Designing an antibody Fv against a Clonostachys DUF5082 protein

The target was a DUF5082 domain-containing protein from the fungus Clonostachys, and the sequence used may be just one domain of it. The site lay mainly on helices, with a short stretch of loop.

Target sequence: MASITQLQYTEQRLAEEIQTTENTMAESVRRRKKLNEDFWPRYAQMGRHTDAAQQAKQQFQDDLHRMIEVEVLMKKRKTKLDAELANVRIQLDFLQ

Starting heavy and light chains: VH: EVQLQQSGAELVRPGALVKLSCKASGFIFEGDMLHWVKQRPEQGLELIGWIFPGPGDAIYDPKFQDKASITADTSSNTAYLQLSSLTSEDTAVYYCARTPGNEHMYWGQGTTLTVSS VL: DIKMTQSPSSMSASLGESVTITCKASRDVKLFVSWYQQKPWKSPKTLIYYTVLLEDGVPSRFSGSGSGQDYSLTISSLESDDTATYYCLQNYGDPETFGSGTKLELK

A model of the two together, with the target as the first chain:
Amino acid sequence: MASITQLQYTEQRLAEEIQTTENTMAESVRRRKKLNEDFWPRYAQMGRHTDAAQQAKQQFQDDLHRMIEVEVLMKKRKTKLDAELANVRIQLDFLQ
Amino acid sequence: EVQLQQSGAELVRPGALVKLSCKASGFIFEGDMLHWVKQRPEQGLELIGWIFPGPGDAIYDPKFQDKASITADTSSNTAYLQLSSLTSEDTAVYYCARTPGNEHMYWGQGTTLTVSS
Amino acid sequence: DIKMTQSPSSMSASLGESVTITCKASRDVKLFVSWYQQKPWKSPKTLIYYTVLLEDGVPSRFSGSGSGQDYSLTISSLESDDTATYYCLQNYGDPETFGSGTKLELK
């Protein structure tokens, strides 16, 4: 059975990990928005039937795909951390 | 705020030609693609085509290549869908939609076209 | 062209239940799947984009998942306002293509 001091340390650590995960997700949203805002006007000017435009679109989609995969991972991580924090808080409420 | 204001309902005869409009605000019109989508009563959504308003290049689903003409006027921030040789199969609601890459699709309110003899 | 096979075509469910709607793509669409809700006489409304990202203002009881060719929309804690037709869209390939739709009715 963890002590109140051990549970309070765990609570603080989990809250910090949640904040870091949220910050990572928010930065990804900003970068995807920037990437879209930069890519599509450029693509429109490239004559989209050209090989250069198709290669640029493929690179853009590959970049977005990698960002989306990170966001999926971060969403899963946040769900786990939220559950762990809730459990720690239930235990603290019982002992305090 | 992104807004797409579509022209009003149309009632037309078979064989006629119609031009529907979609006026945009709240985004850089020249830099995004804009889609036209057809929905027949109690049926699904069909892509007609889309346009990059800046260059003016339009792409059509092959099914609509001889039916539809998509244009844009960057001075008025307005896209157009022209439908020719109308038949009863063209009776539908027509939507314009802005799609900034793979993020969000923002839909206009739709324009009802009725082709009736 | 990439075909999106959406199922079921229609379904009924009770308030408070969870339902899942699926779309299978004919090729890997790399998470470029979005989901739309359309109520009668209304234009479609975005629910989910990039498979998992919730549009602003959409309740968290809507969720998306999937990878490769297999994608799903889950609606938990169903409310009467969820009566609508739901569509998937892939926007990886050109042209972009819709699923055929799923009509959801609340009992």

Numbering runs sequentially along each chain, and binder residues are marked heavy or light. At the start, the heavy chain covered target N36, W40, Y43, A44 and R48, while the light chain met target R32 and the helix from Q61 to K75. All structures and effects came from comparing computed models, and none was measured.

1. Heavy G31V/E103W with light V52L was predicted to bind far worse than the start. The mutant had no reliable docked position. Heavy E103, in CDR-H3, had hydrogen-bonded to target N36, and tryptophan replaced its carboxylate with a bulky ring. The other substitutions added bulk near target W40 and V72, so crowding may also have contributed.

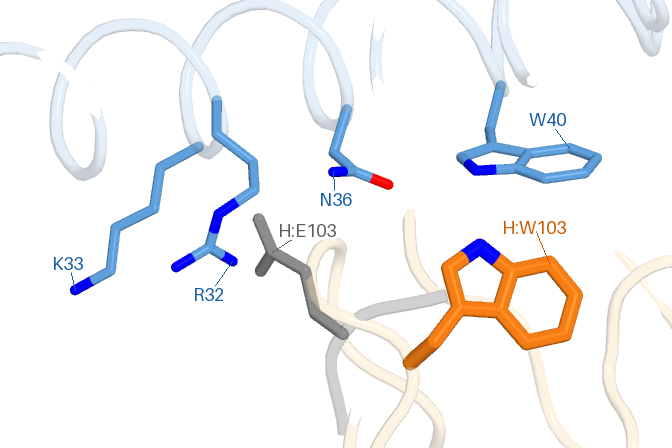
Heavy E103W is shown near target R32, N36 and W40, with the old side chain gray, the new one orange and target residues blue. Dashes in these pictures mark polar contacts in a single prediction; the description keeps to bonds found in a majority of the models.

2. Light L31G/F32H/Y50L was much less likely to bind, by the model. Light L31 had rested against target H65, I68 and E69, light F32 against Q61 and L64, and light Y50 against R32, L64 and I68. Shrinking all three probably removed too much nonpolar surface, and no convincing complex formed.

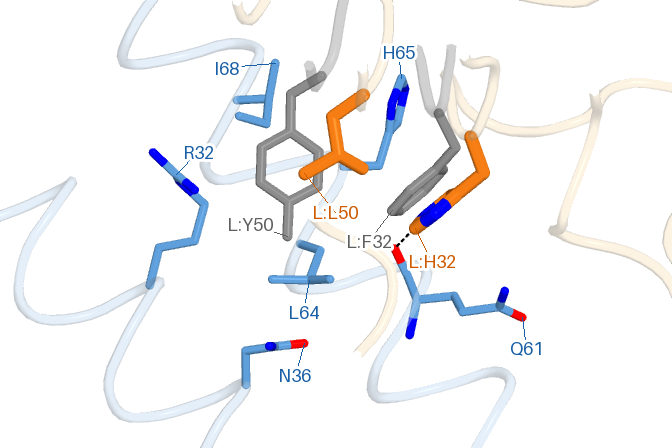
Light F32H/Y50L is shown with target R32, Q61, L64, H65 and I68.

3. For heavy N102T with light K30L/Y50L, the prediction was worse binding. Light L30 still met target H65, and heavy position 102 remained marginal. Light L50 kept target R32 and I68 but lost L64, suggesting that the longer reach of tyrosine was useful, although that substitution was not tested alone.

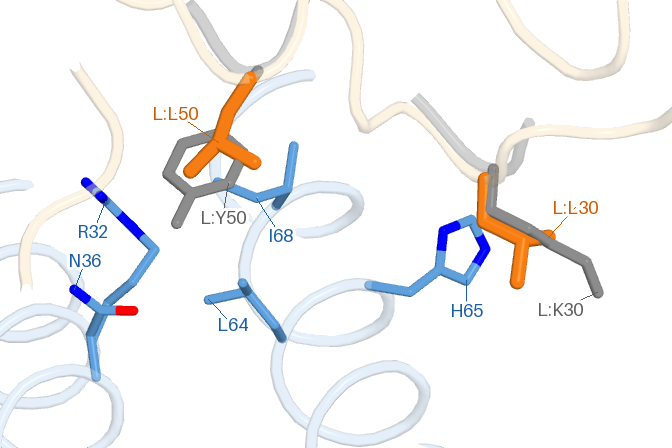
Light K30L/Y50L is shown with target R32, L64, H65 and I68.

4. Heavy G101N/M105L with light L31G was about as likely to bind as the start, by the model. Heavy N101 settled against target N36, which glycine had only grazed, and heavy position 105 stayed off the interface. Light G31 gave up the leucine's contacts, while light K30 lost target H65 and light Y50 lost R32. The heavy-chain gain may have offset these losses.

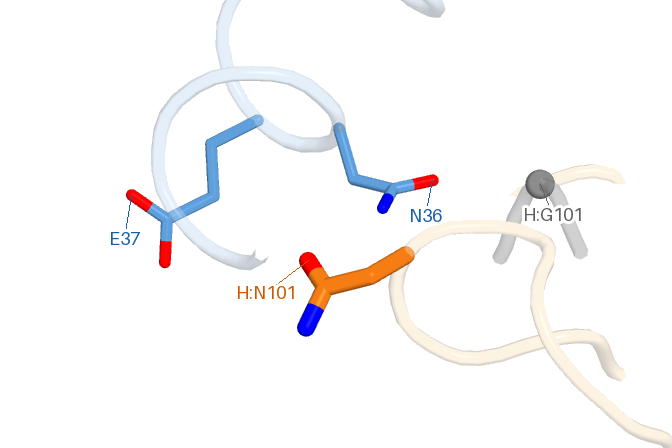
Heavy G101N is shown beside target N36 and E37, with the old binder overlaid on the new pose.

5. Heavy E103Y with light K30N was predicted to bind far worse. An aromatic ring again replaced the glutamate that bonded to target N36, and again the model could not place the antibody with confidence. The shortened light residue 30, previously against target H65, could have shared the blame.

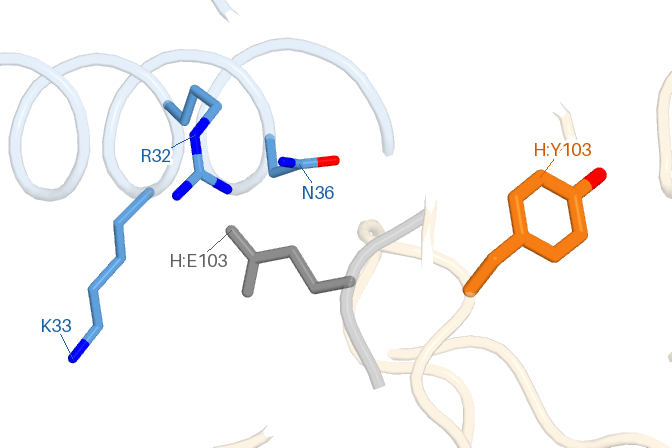
Heavy E103Y is shown near target R32, K33 and N36, overlaid on the earlier pose.

6. Heavy G54Y/P55N/G101N was predicted to bind better and became the current lead. In CDR-H2, heavy P55 had simply leaned on target A44, whereas asparagine, whose amide can donate hydrogen bonds, bonded to that residue's backbone. Heavy Y54 made no lasting contact, and heavy N101 only brushed the target. Heavy E30 also gained target P41 and a hydrogen bond to Q45, and heavy D57 reached R48. The loops may have seated better as a whole.

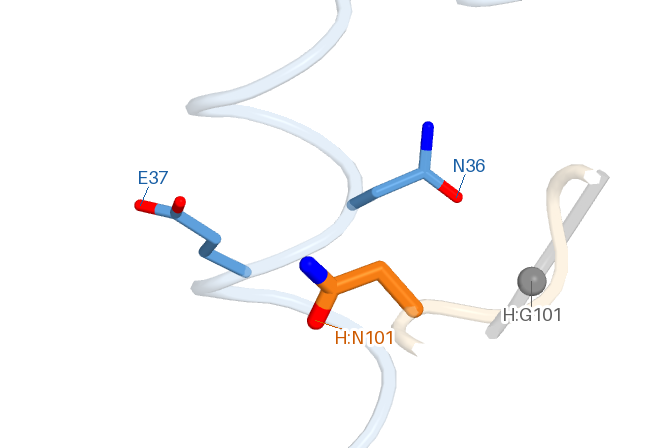
Heavy G101N is shown beside target N36 and E37, with the old binder overlaid on the new pose.

7. By the model, heavy N102D/E103Q with light L31D was far less likely to bind than the current lead. In that lead, heavy E103 formed a salt bridge with target R32, which neutral glutamine could not keep. The aspartates put charge where heavy N102 had met target W40 and light L31 had met I68 and the acidic E69. Any of these could explain why no dependable pose emerged.

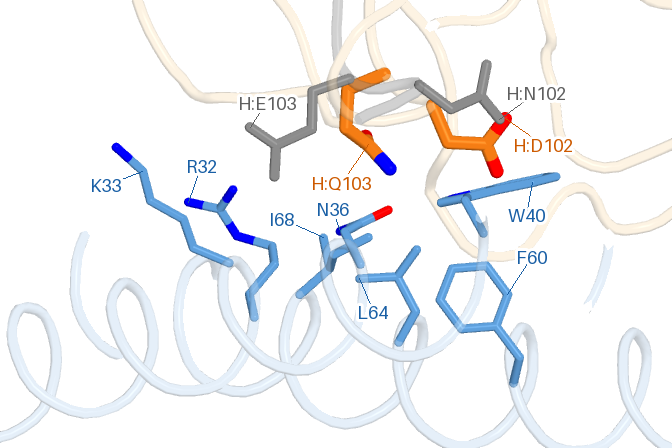
Heavy N102D/E103Q is shown near target R32, N36 and W40, overlaid on the earlier pose.

8. Heavy E30I/H104K with light V52A was more likely to bind, by the model, and took over as the current lead. Heavy I30, in CDR-H1, gave up the hydrogen bond to target Q45 but still lay against it and P41, whose ring plausibly suited a nonpolar neighbor. Light A52 kept target V72 while losing a backbone bond to K75, and light F32 gained H65. Heavy K104 had no stable target partner. The contacts did not single out a cause.

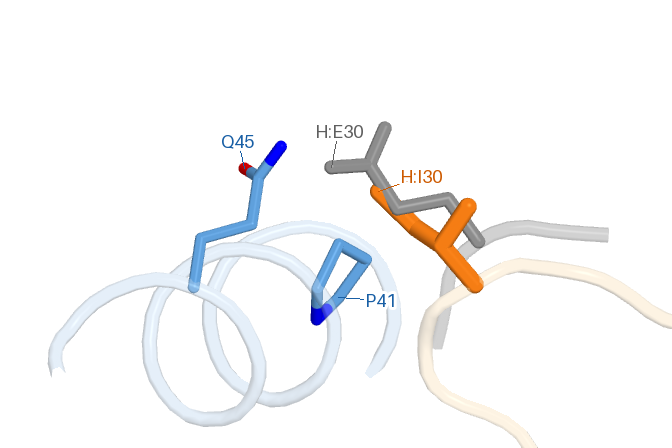
Heavy E30I is shown with target P41 and Q45.

9. Heavy G31L/Y54H with light L31M left predicted binding essentially unchanged. The flexible light M31 kept the leucine's partners and extended to target V72, and light Y92 gained a hydrogen bond to Q58. The new heavy residues made little contact, while heavy I30 lost target P41 and Q45 and heavy F52 lost Y43. Gains and losses seemed to cancel, and the current lead stayed.

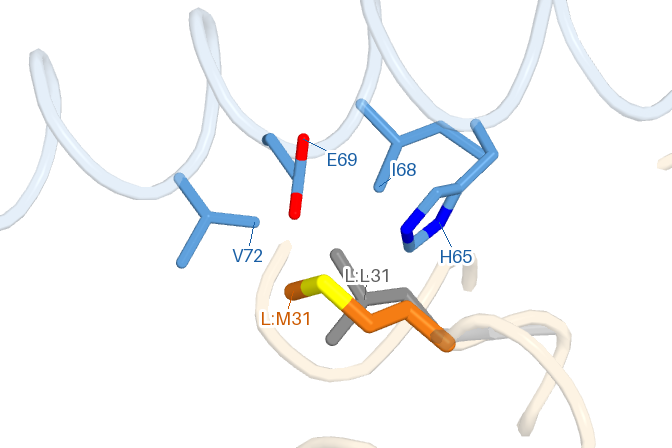
Light L31M is shown with target H65, I68, E69 and V72.

10. Heavy D57T/N101P with light L53K was predicted to bind far worse, and its placement was uncertain. In the current lead, heavy N101 lay against target N36 and W40 and made a backbone hydrogen bond to W40. Proline restricts the backbone and lacks an amide hydrogen, so it may have distorted CDR-H3. The other substitutions altered a contact with target E71 and a faint one with R48.

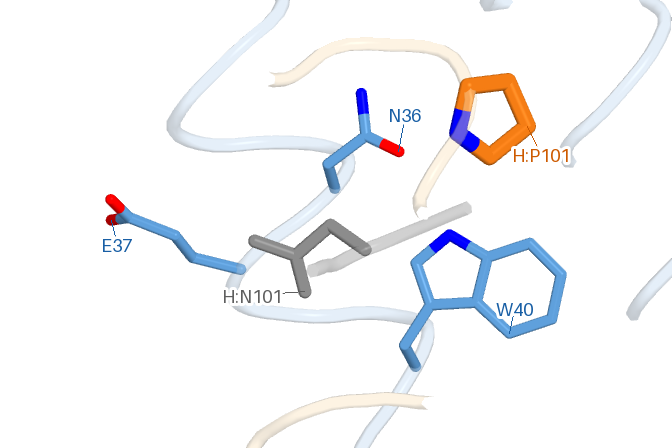
Heavy N101P is shown near target N36, E37 and W40, overlaid on the earlier pose.

11. With heavy N55S/N102G and light N91D, the model saw no real change in the likelihood of binding. Heavy S55 preserved the bond to the target A44 backbone, so a hydroxyl could apparently stand in for the amide. Heavy G102 and light D91 only skimmed the target. Heavy N101 lost its hold on target N36 and W40, while heavy E103 packed more closely against R32. The mutant was not kept.

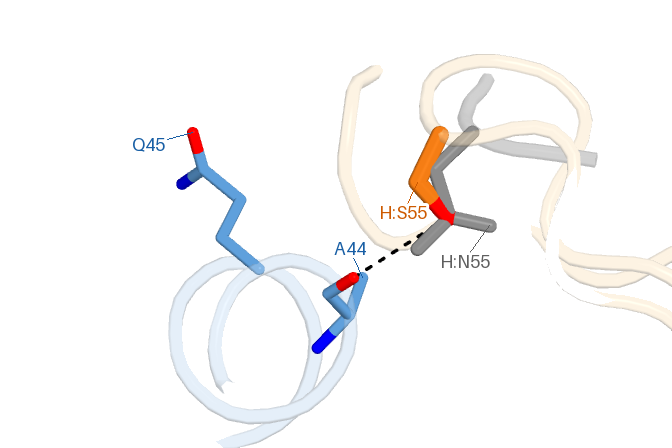
Heavy N55S is shown with target A44 and Q45.

12. Heavy E103T with light Y50T was far less likely to bind, by the model. Both original residues had engaged target R32, the glutamate by a salt bridge and the tyrosine by packing. Short, uncharged threonines probably could not replace them or reach their other partners, target N36, L64 and I68. No trustworthy pose remained.

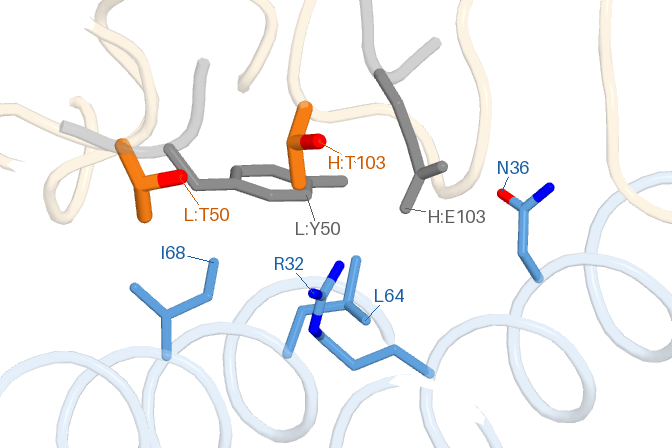
Heavy E103T and light Y50T are shown with target R32, N36, L64 and I68.

13. Predicted binding was much worse for heavy N102S with light F32I. The light F32 ring had spanned target Q61, L64, H65 and I68, but isoleucine retained only I68. Heavy S102 loosened from target W40, and other heavy-chain contacts slipped. Since glycine had been tolerated at heavy 102 in mutant 11, the missing ring was the likelier cause.

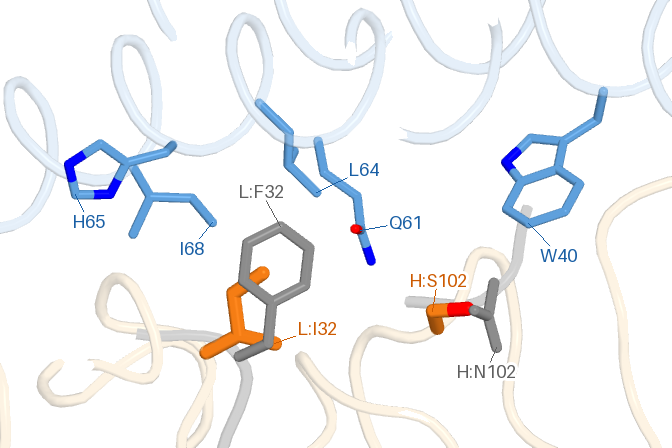
Heavy N102S and light F32I are shown with target W40, Q61, L64, H65 and I68.

14. Heavy W50R with light Y92W was predicted to bind better and became the current lead. Light W92, in CDR-L3, kept the packing and backbone bond to target Q61 with a broader ring. Heavy R50 replaced a residue without lasting contact and sat near target K57, a pairing of like charges that could hardly explain the gain. An indirect effect was possible: heavy I30 gained target A44 and heavy G56 formed a backbone bond to R48. Meanwhile, heavy N55 traded its hydrogen bond for packing, heavy I30 left target Q45 and heavy I59 left R48.

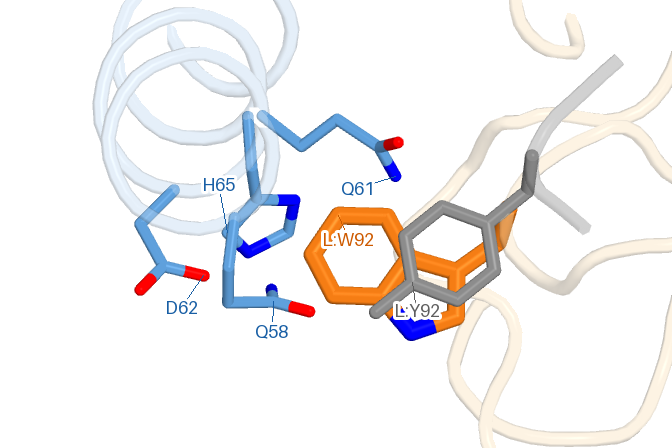
Light Y92W is shown with target Q58, Q61, D62 and H65.

15. Heavy I30F/F52V/N101L was predicted to bind far worse. Heavy F52 had covered target W40, Y43 and A44, and the small valine held none of them. Heavy F30 kept target P41 but lost W40 and A44, and heavy G56 lost its bond to R48. Heavy L101 added target K33 to its N36 contact, which apparently could not make up for the uncovered aromatic patch.

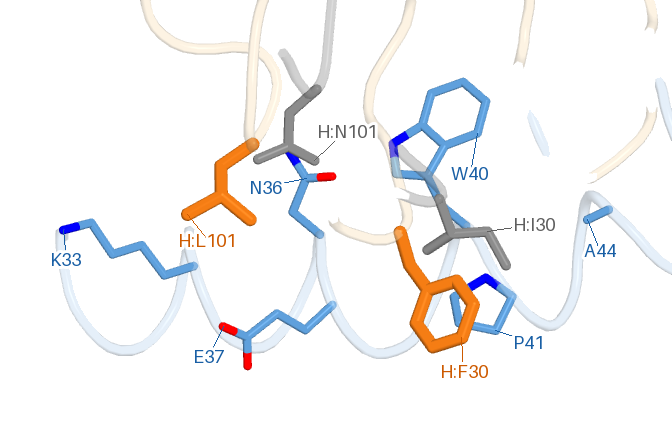
Heavy I30F/N101L is shown with target K33, N36, W40, P41 and A44.

16. Light L31G/W92Y/G93N was much less likely to bind, by the model. Light G31 was left with only glancing contact with target H65 and I68. Light Y92 held target Q61 as before, and light N93 found no partner. The heavy chain also shifted, losing packing on target A44 and the R48 bond, although heavy N55 regained its hydrogen bond. Because light L31G had been tolerated in mutant 4, either its cost depended on context or the other substitutions mattered.

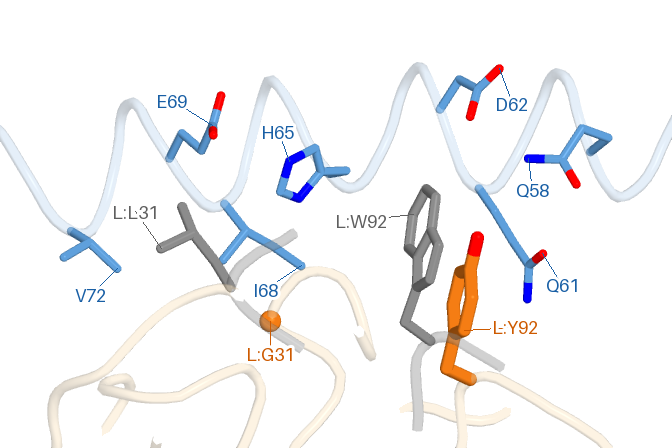
Light L31G/W92Y is shown with target Q61, H65, I68 and E69.

The best design was mutant 14, carrying heavy E30I/W50R/G54Y/P55N/G101N/H104K and light V52A/Y92W. It had a confidently modelled interface and was predicted to bind far better than the start.

Final heavy and light chains: VH: EVQLQQSGAELVRPGALVKLSCKASGFIFIGDMLHWVKQRPEQGLELIGRIFPYNGDAIYDPKFQDKASITADTSSNTAYLQLSSLTSEDTAVYYCARTPNNEKMYWGQGTTLTVSS VL: DIKMTQSPSSMSASLGESVTITCKASRDVKLFVSWYQQKPWKSPKTLIYYTALLEDGVPSRFSGSGSGQDYSLTISSLESDDTATYYCLQNWGDPETFGSGTKLELK

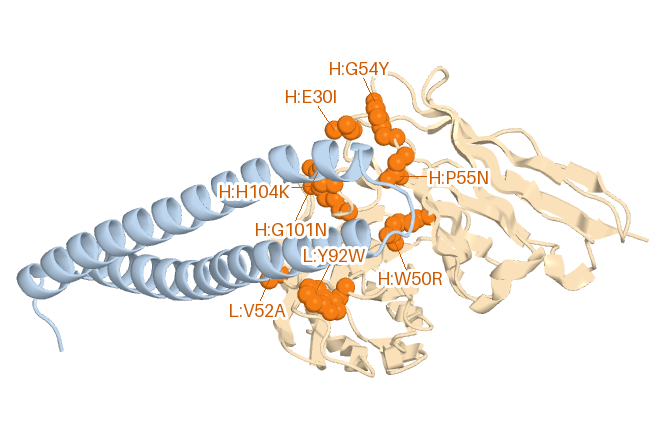
The final complex is shown with the target pale blue, the binder pale orange and side chains that differ from the start as orange spheres.

The predictions favored two packed patches with a charged anchor between them, although substitutions always came in groups and single assignments remain inferences. Target W40, P41, Y43 and A44 suited an aromatic heavy F52, flanked by nonpolar heavy I30 and M33, with a small polar residue at heavy 55. The target helix around L64, H65 and I68 suited aromatic light F32 and Y50, with leucine or methionine at light 31. Light W92 covered target Q61, and light D94 paired with K57. The anchor was heavy E103, salt-bridged to target R32, and every mutant that replaced it lost a reliable pose.

The predictions argued against removing that glutamate, shrinking the aromatic rings at heavy 52, light 32 or light 50, and probably against proline at heavy 101 or an acid at light 31.